Client: This is the target, a HIT domain-containing protein from Alphaproteobacteria: MDRRLLDVSYPVVELETAVVRLWRDFTHPGRALLIPLAEVREIHDLEAEDYFLLMAELRRLSRVLARLYQADKMNLACFGNQVPWLHWHVIPRRRDDAQWPLSVWEELPDPSPVDDEVLAEHAERLHWALLDDDGEMS

And this is the starting nanobody: EVQLVESGGGLVQPGGSLRLSCVGSGRSLSDFLLGWYRQAPGQEPEFLARILRRGRIYYADSVKGRFTISRDLAKSTVYLQMDYLKPEDTAVYYCNAFNVIEDYEAWGQGTQVTVSS

Here is the predicted structure of the unmutated complex.
């Protein structure tokens, strides 16, 4: 798995088709990466079954983050120009955040990193919330 | 934490088969995503196959239908069966073990596969 994704994030949980990691900079608290375990370049490189399972997990992550971080809007982005392996940014947005209504890639603010103790607390909350959401559907 | 040792590489003719083995020690392989990569000289490493902890398997398009990953957790071994080998399969093949939550990754030293007529 590409170090450029791992170095900027903190581990949360391994899902069926992907791993969830928290972005270490808290300019937008709850910003997460969803990284498919299939290690493909493009969404169309996924087999159909893997695609549907991955999208279900993306939807669940978005719903859980929106609830946990009281999002006014969720931003989902999948680029790959620097790190070419398929991954999503899943970003809770609030109307009072530093960059509203711009994307997080525009007019970058000063960094707001947090220490590992804060990351671990948020990661534990997100991990349990993802398990509870999955258990409610089975 | 875990040490990985590949074996089974060698010289083979086009259309031939090889089976690679990767033996793990120090820790149970059941804790890891297990995979195979290869690297030819002057190229970036290429992902080939992965077994998830719960047994789901992924293949790269370049090897799908020709290569088969498997594991025997009781023997602490991961296998790569390679069939219908082509000259472009010539590379060093690496076994990989990754624990997502611990951010821990281990690599074998590699085994050379050469496909030549």

How does it sit?

Consultant: All structures and binding effects here are a model's informed guesses, not measurements. Numbering runs sequentially along each chain.

The site is largely acidic. In the binder's CDR2 loop, Arg50, Arg53, Arg54 and Arg56 form salt bridges with target Glu39, Glu14, Glu16 and Asp50 respectively, while Leu52 and Tyr58 cover target Leu37. In CDR3, Phe98, Val100 and Ile101 meet hydrophobic target residues, and Asp103 pairs with target Arg21. The framework's Tyr37 and Phe47 contact target Glu39, and its Lys64 pairs with target Glu47.

Each trial edits the best design so far and is compared with it. Only improvements carry forward.

Client: The first trial is L33H, R56N and D103Q. Is predicted binding stronger or weaker?

Consultant: Much weaker. The model cannot place the variant reliably. Neutral side chains replace the partners of target Asp50 and Arg21, a plausible cost, though histidine at lightly engaged CDR1 position 33 may contribute.

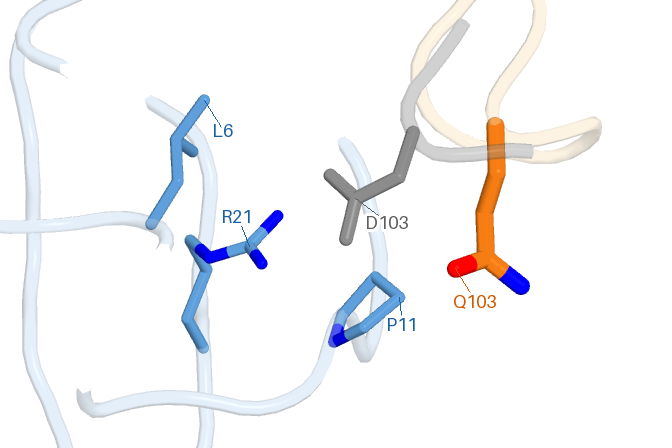
D103Q near target Leu6, Pro11 and Arg21, with the old side chain gray, the new orange and target residues blue. Each close-up shows one of several predicted models, with close polar atoms joined by dashes; a bond that most other predictions lack is treated as absent in the text.

Client: How is predicted binding affected by R54I and Y58K?

Consultant: Very negatively, leaving no dependable pose. The charge facing target Glu16 goes, as does the ring against target Leu37 and Ala38. Either loss could matter.

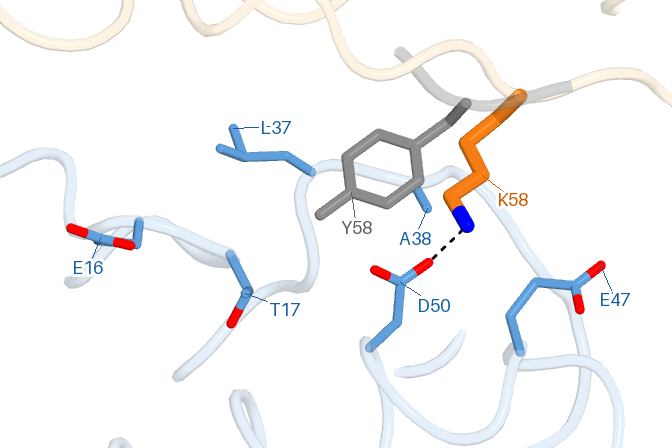
Y58K near target Leu37, Ala38 and Asp50.

Client: Are L33F, L52S and F98W predicted to harm or help the complex?

Consultant: Harm it, and its placement becomes uncertain. Serine offers target Leu37 less surface, while tryptophan enlarges the ring that met target Met1 and Leu6. No single edit can be blamed.

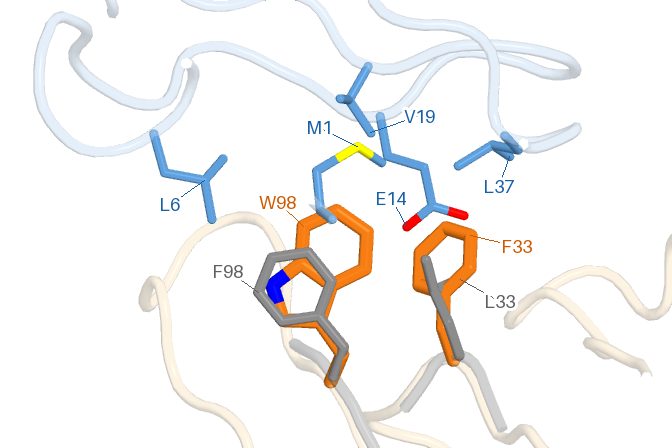
F98W and L33F near target Met1, Leu6, Glu14 and Leu37.

Client: What consequence do L52V, R53H and D103G have?

Consultant: Predicted binding becomes much weaker, without a settled pose. Losing the salt bridges to target Glu14 and Arg21 may matter, but the side chain against target Leu37 shortens too.

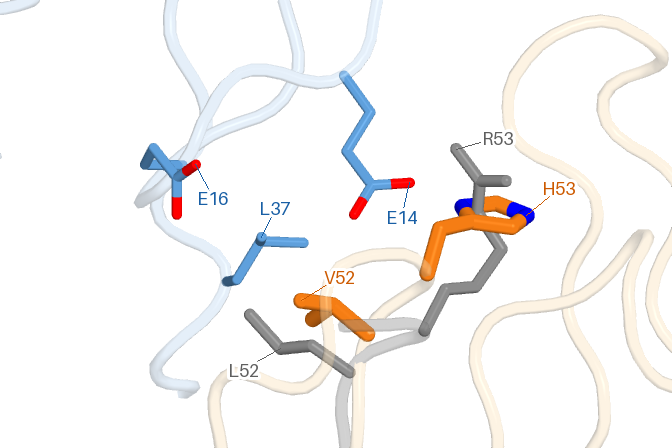
L52V and R53H near target Glu14, Glu16 and Leu37.

Client: With L52Y alone, should I expect stronger or weaker binding?

Consultant: Much weaker, in the prediction, with no trustworthy placement. Binder Leu52 rests against target Leu37, and I infer there is too little room for tyrosine.

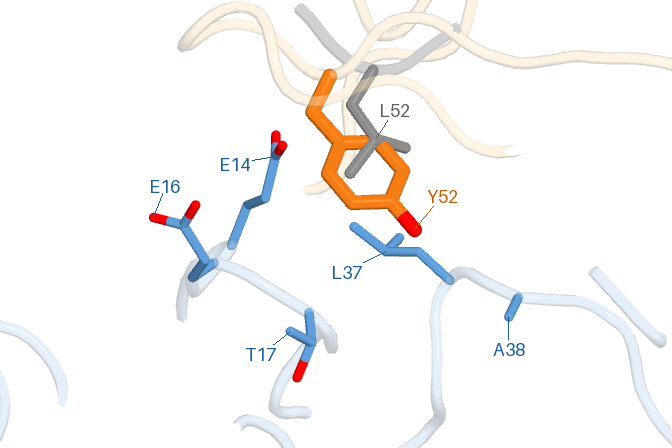
L52Y near target Glu14, Glu16 and Leu37.

Client: How do Y58R and F98Y affect modelled binding?

Consultant: Very negatively, and the binder's position is unclear. Both add polarity at hydrophobic contacts, against target Leu37 and Ala38 and against target Met1 and Leu6, which may be the trouble.

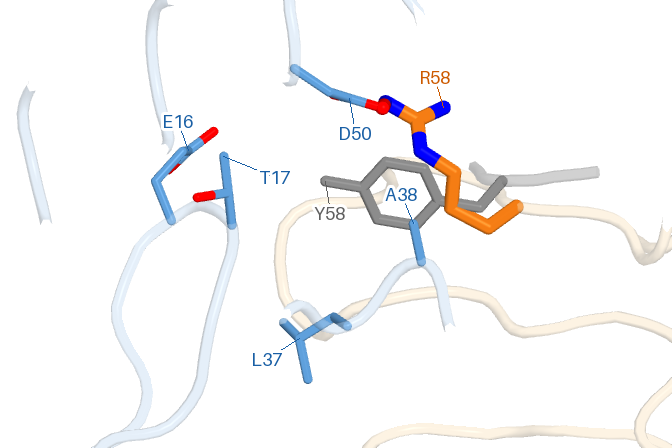
Y58R near target Leu37, Ala38 and Asp50.

Client: Are I101V and D103Y harmful or helpful?

Consultant: Very harmful to the predicted complex, which has no convincing arrangement. Valine shortens the reach toward target Val13, and tyrosine cannot form a salt bridge with target Arg21. Their effects aren't separable.

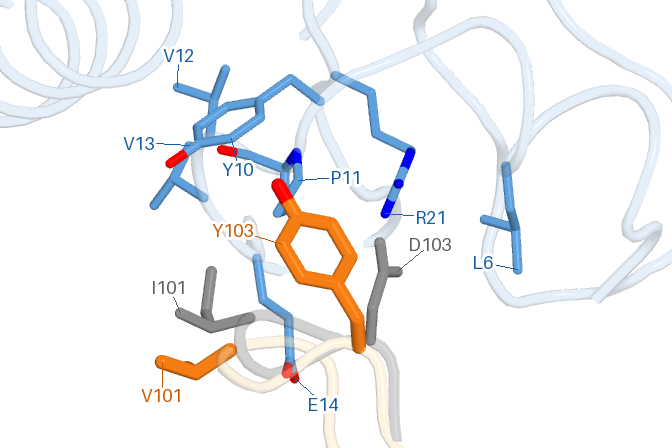
D103Y and I101V, laid onto the earlier design's pose, near target Val13 and Arg21.

Client: What do R50Q and I101T do to binding?

Consultant: Predicted binding is about unchanged. Binder Gln50 gives up the salt bridge to target Glu39 but hydrogen-bonds to the backbone there and at Leu37. Binder Thr101 leaves target Val13, while binder Arg56 gains target Glu49 as a partner. Gains and losses may cancel.

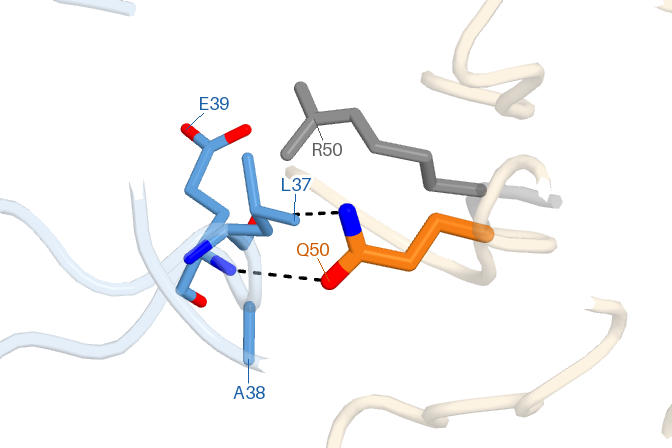
R50Q near target Leu37, Ala38 and Glu39.

Client: For D31E, L33N and I101M, is predicted binding stronger or weaker?

Consultant: Much stronger, and all three carry forward. Binder Asn33 hydrogen-bonds to target Glu14, which leucine only grazed. Long, flexible Met101 lies along the target strand at Pro11, Val12 and Val13, where isoleucine met only Val13. Binder Arg56 also pairs with target Glu16. Binder Glu31 makes no lasting contact, so I suspect the other two edits, though neither is isolated.

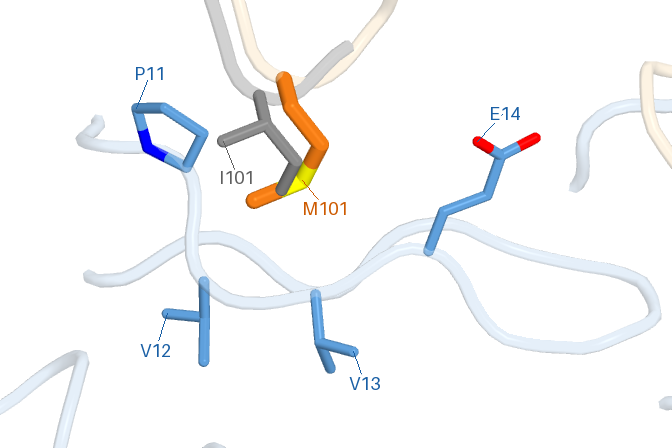
I101M near target Pro11, Val12 and Val13.

Client: How is predicted binding affected by L52T?

Consultant: Positively, so it is kept. Threonine still touches target Leu37, and binder Arg54 now lies against target Glu16 in a salt bridge. A compact side chain may help the loop settle, consistent with tyrosine's result. Serine and valine came with other edits, so they don't test that idea.

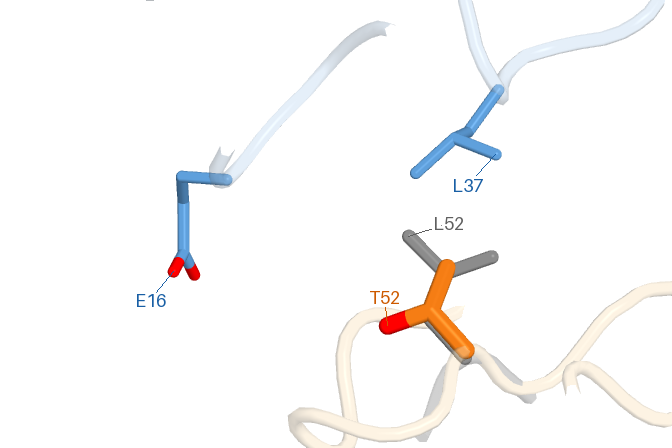
L52T near target Glu16 and Leu37.

Client: Do N33Y, R50G and Y58L harm or help?

Consultant: They harm the predicted complex. Binder Tyr33 trades the hydrogen bond to target Glu14 for contact with Leu37. Binder Gly50 loses its hold on the target, and Leu58 no longer reaches target Ala38. The new contacts apparently don't compensate.

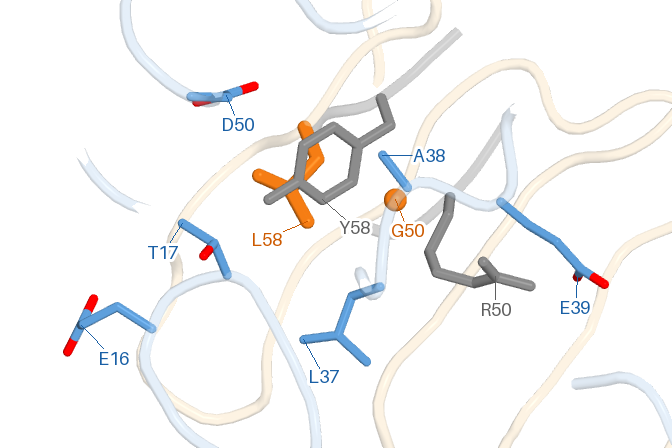
Y58L and R50G near target Leu37, Ala38, Glu39 and Asp50.

Client: What consequence does R53Y have?

Consultant: Predicted binding becomes weaker. Tyrosine leans on target Glu14 but cannot replace arginine's salt bridge, suggesting that the charge matters here.

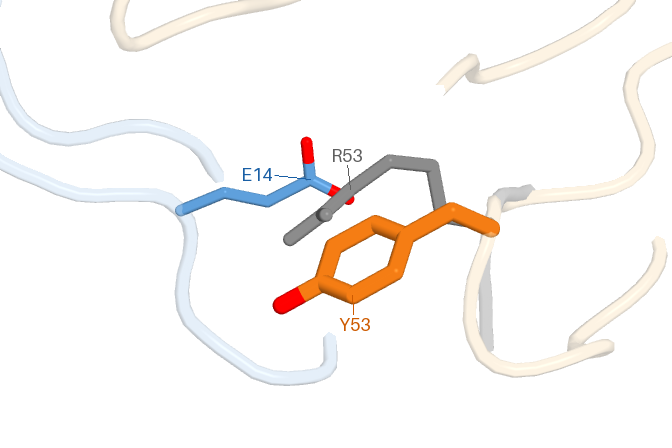
R53Y beside target Glu14.

Client: Do R53W and R56Y give stronger or weaker binding?

Consultant: Much weaker, as modelled. The arginines paired with target Glu14, Glu16 and Asp50, whereas the rings only brush the glutamates. Binder Arg54 also loses target Glu16. Aromatic bulk seems a poor substitute for charge.

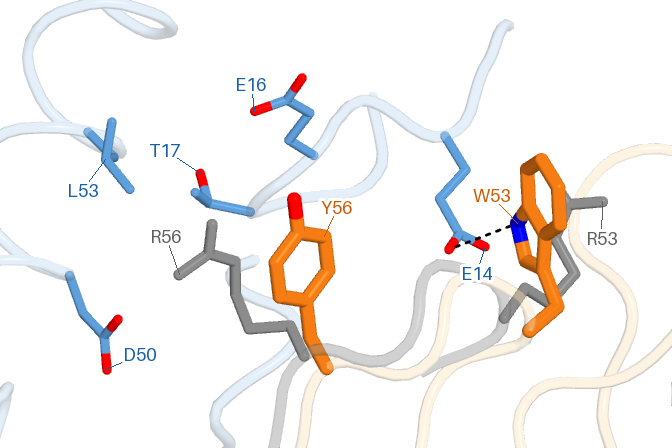
R56Y and R53W near target Glu14, Glu16 and Asp50.

Client: How does Y58T affect predicted binding?

Consultant: Negatively. Tyrosine spanned target Leu37, Ala38 and Asp50, while threonine reaches only Ala38. A broad ring probably suits this surface, which fits the lysine, arginine and leucine trials too.

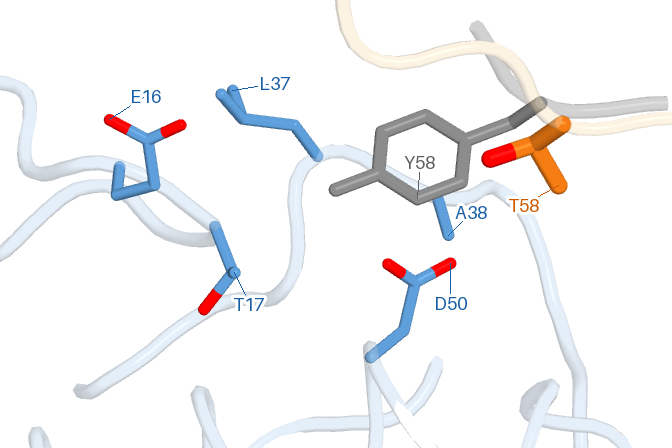
Y58T near target Leu37, Ala38 and Asp50.

Client: Is R56Y alone harmful or helpful?

Consultant: Very harmful, in the prediction. Tyrosine hydrogen-bonds to target Asp50 and touches Leu53, but the salt bridges to Glu16 and Asp50 vanish, as does binder Arg53's to target Glu14. Position 56 appears to need its charge.

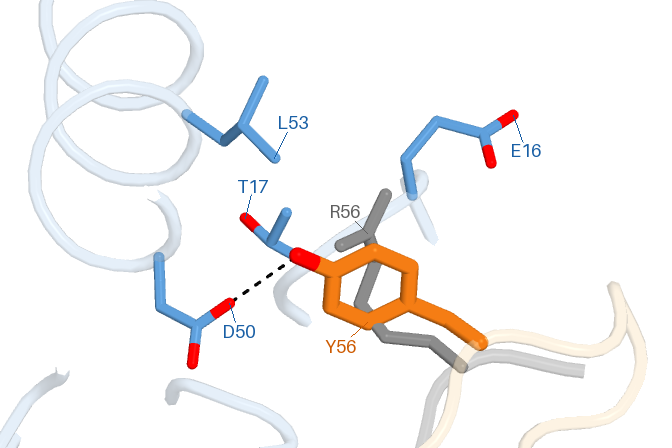
R56Y near target Glu16, Asp50 and Leu53.

Client: What consequence do R50L and R54L have?

Consultant: Predicted binding becomes stronger, and both are kept. Binder Leu50 exchanges a backbone hydrogen bond and the salt bridge to target Glu39 for hydrophobic contact with Leu37 and Ala38. Binder Leu54 only skims target Glu16, which binder Arg56 still pairs with, and binder Val100 gains target Glu14 and Leu37. Better burial of Leu37 may outweigh the lost charges, but neither edit is tested alone.

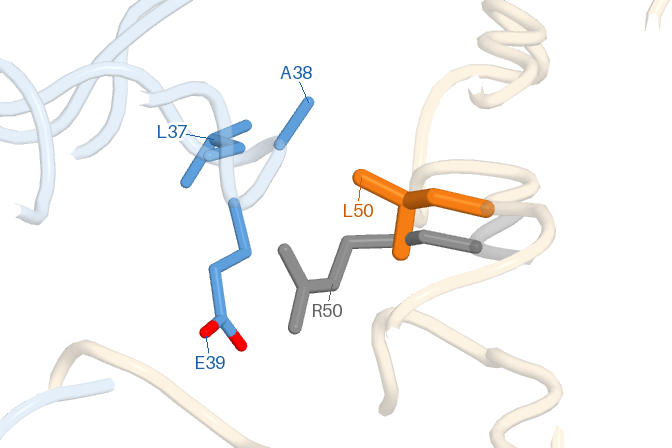
R50L near target Leu37, Ala38 and Glu39.

Client: With V100D, is predicted binding stronger or weaker?

Consultant: Much weaker, and the model finds no reliable fit. Valine nestled among target Glu14, Val19 and Leu37. Aspartate would probably bury a negative charge beside another.

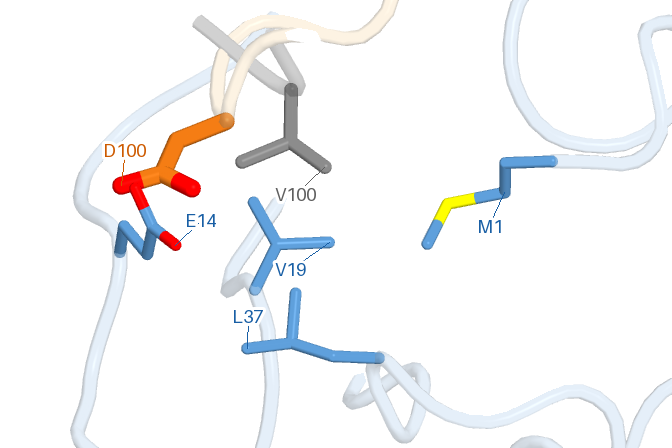
V100D, laid onto the earlier design's pose, near target Glu14, Val19 and Leu37.

Client: Which design comes out best overall?

Consultant: The one carrying D31E, L33N, R50L, L52T, R54L and I101M. Its interface is confidently modelled, and it is predicted to bind far better than the start.

Its sequence is: EVQLVESGGGLVQPGGSLRLSCVGSGRSLSEFNLGWYRQAPGQEPEFLALITRLGRIYYADSVKGRFTISRDLAKSTVYLQMDYLKPEDTAVYYCNAFNVMEDYEAWGQGTQVTVSS

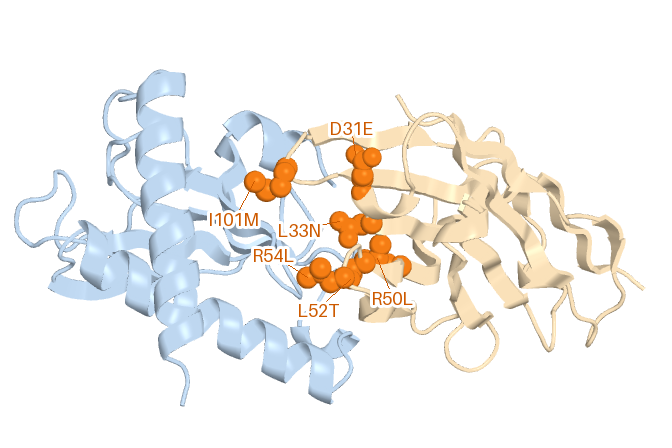
The final complex, with the target pale blue, the binder pale orange and side chains that differ from the start as orange spheres.

Client: So what does this target want from a binder?

Consultant: The predictions favor a hydrophobic center edged with well-placed charges. Around target Leu37 and Ala38, they favor binder Leu50, compact Thr52, aromatic Tyr58 and nonpolar Val100. Binder Arg53 and Arg56 supply positive charge for target Glu14, Glu16 and Asp50, whereas positions 50 and 54 can do without it.

With less certainty, since their edits came in groups, they favor a hydrogen-bond donor like binder Asn33 for target Glu14, a long hydrophobic side chain like Met101 along the target strand, and Asp103 opposite target Arg21. The framework contacts with target Glu39 and Glu47 persist but are untested.

On the binder, avoid a bulky ring at 52, aromatics replacing the arginines at 53 and 56, a small side chain at 58 and a negative charge at 100.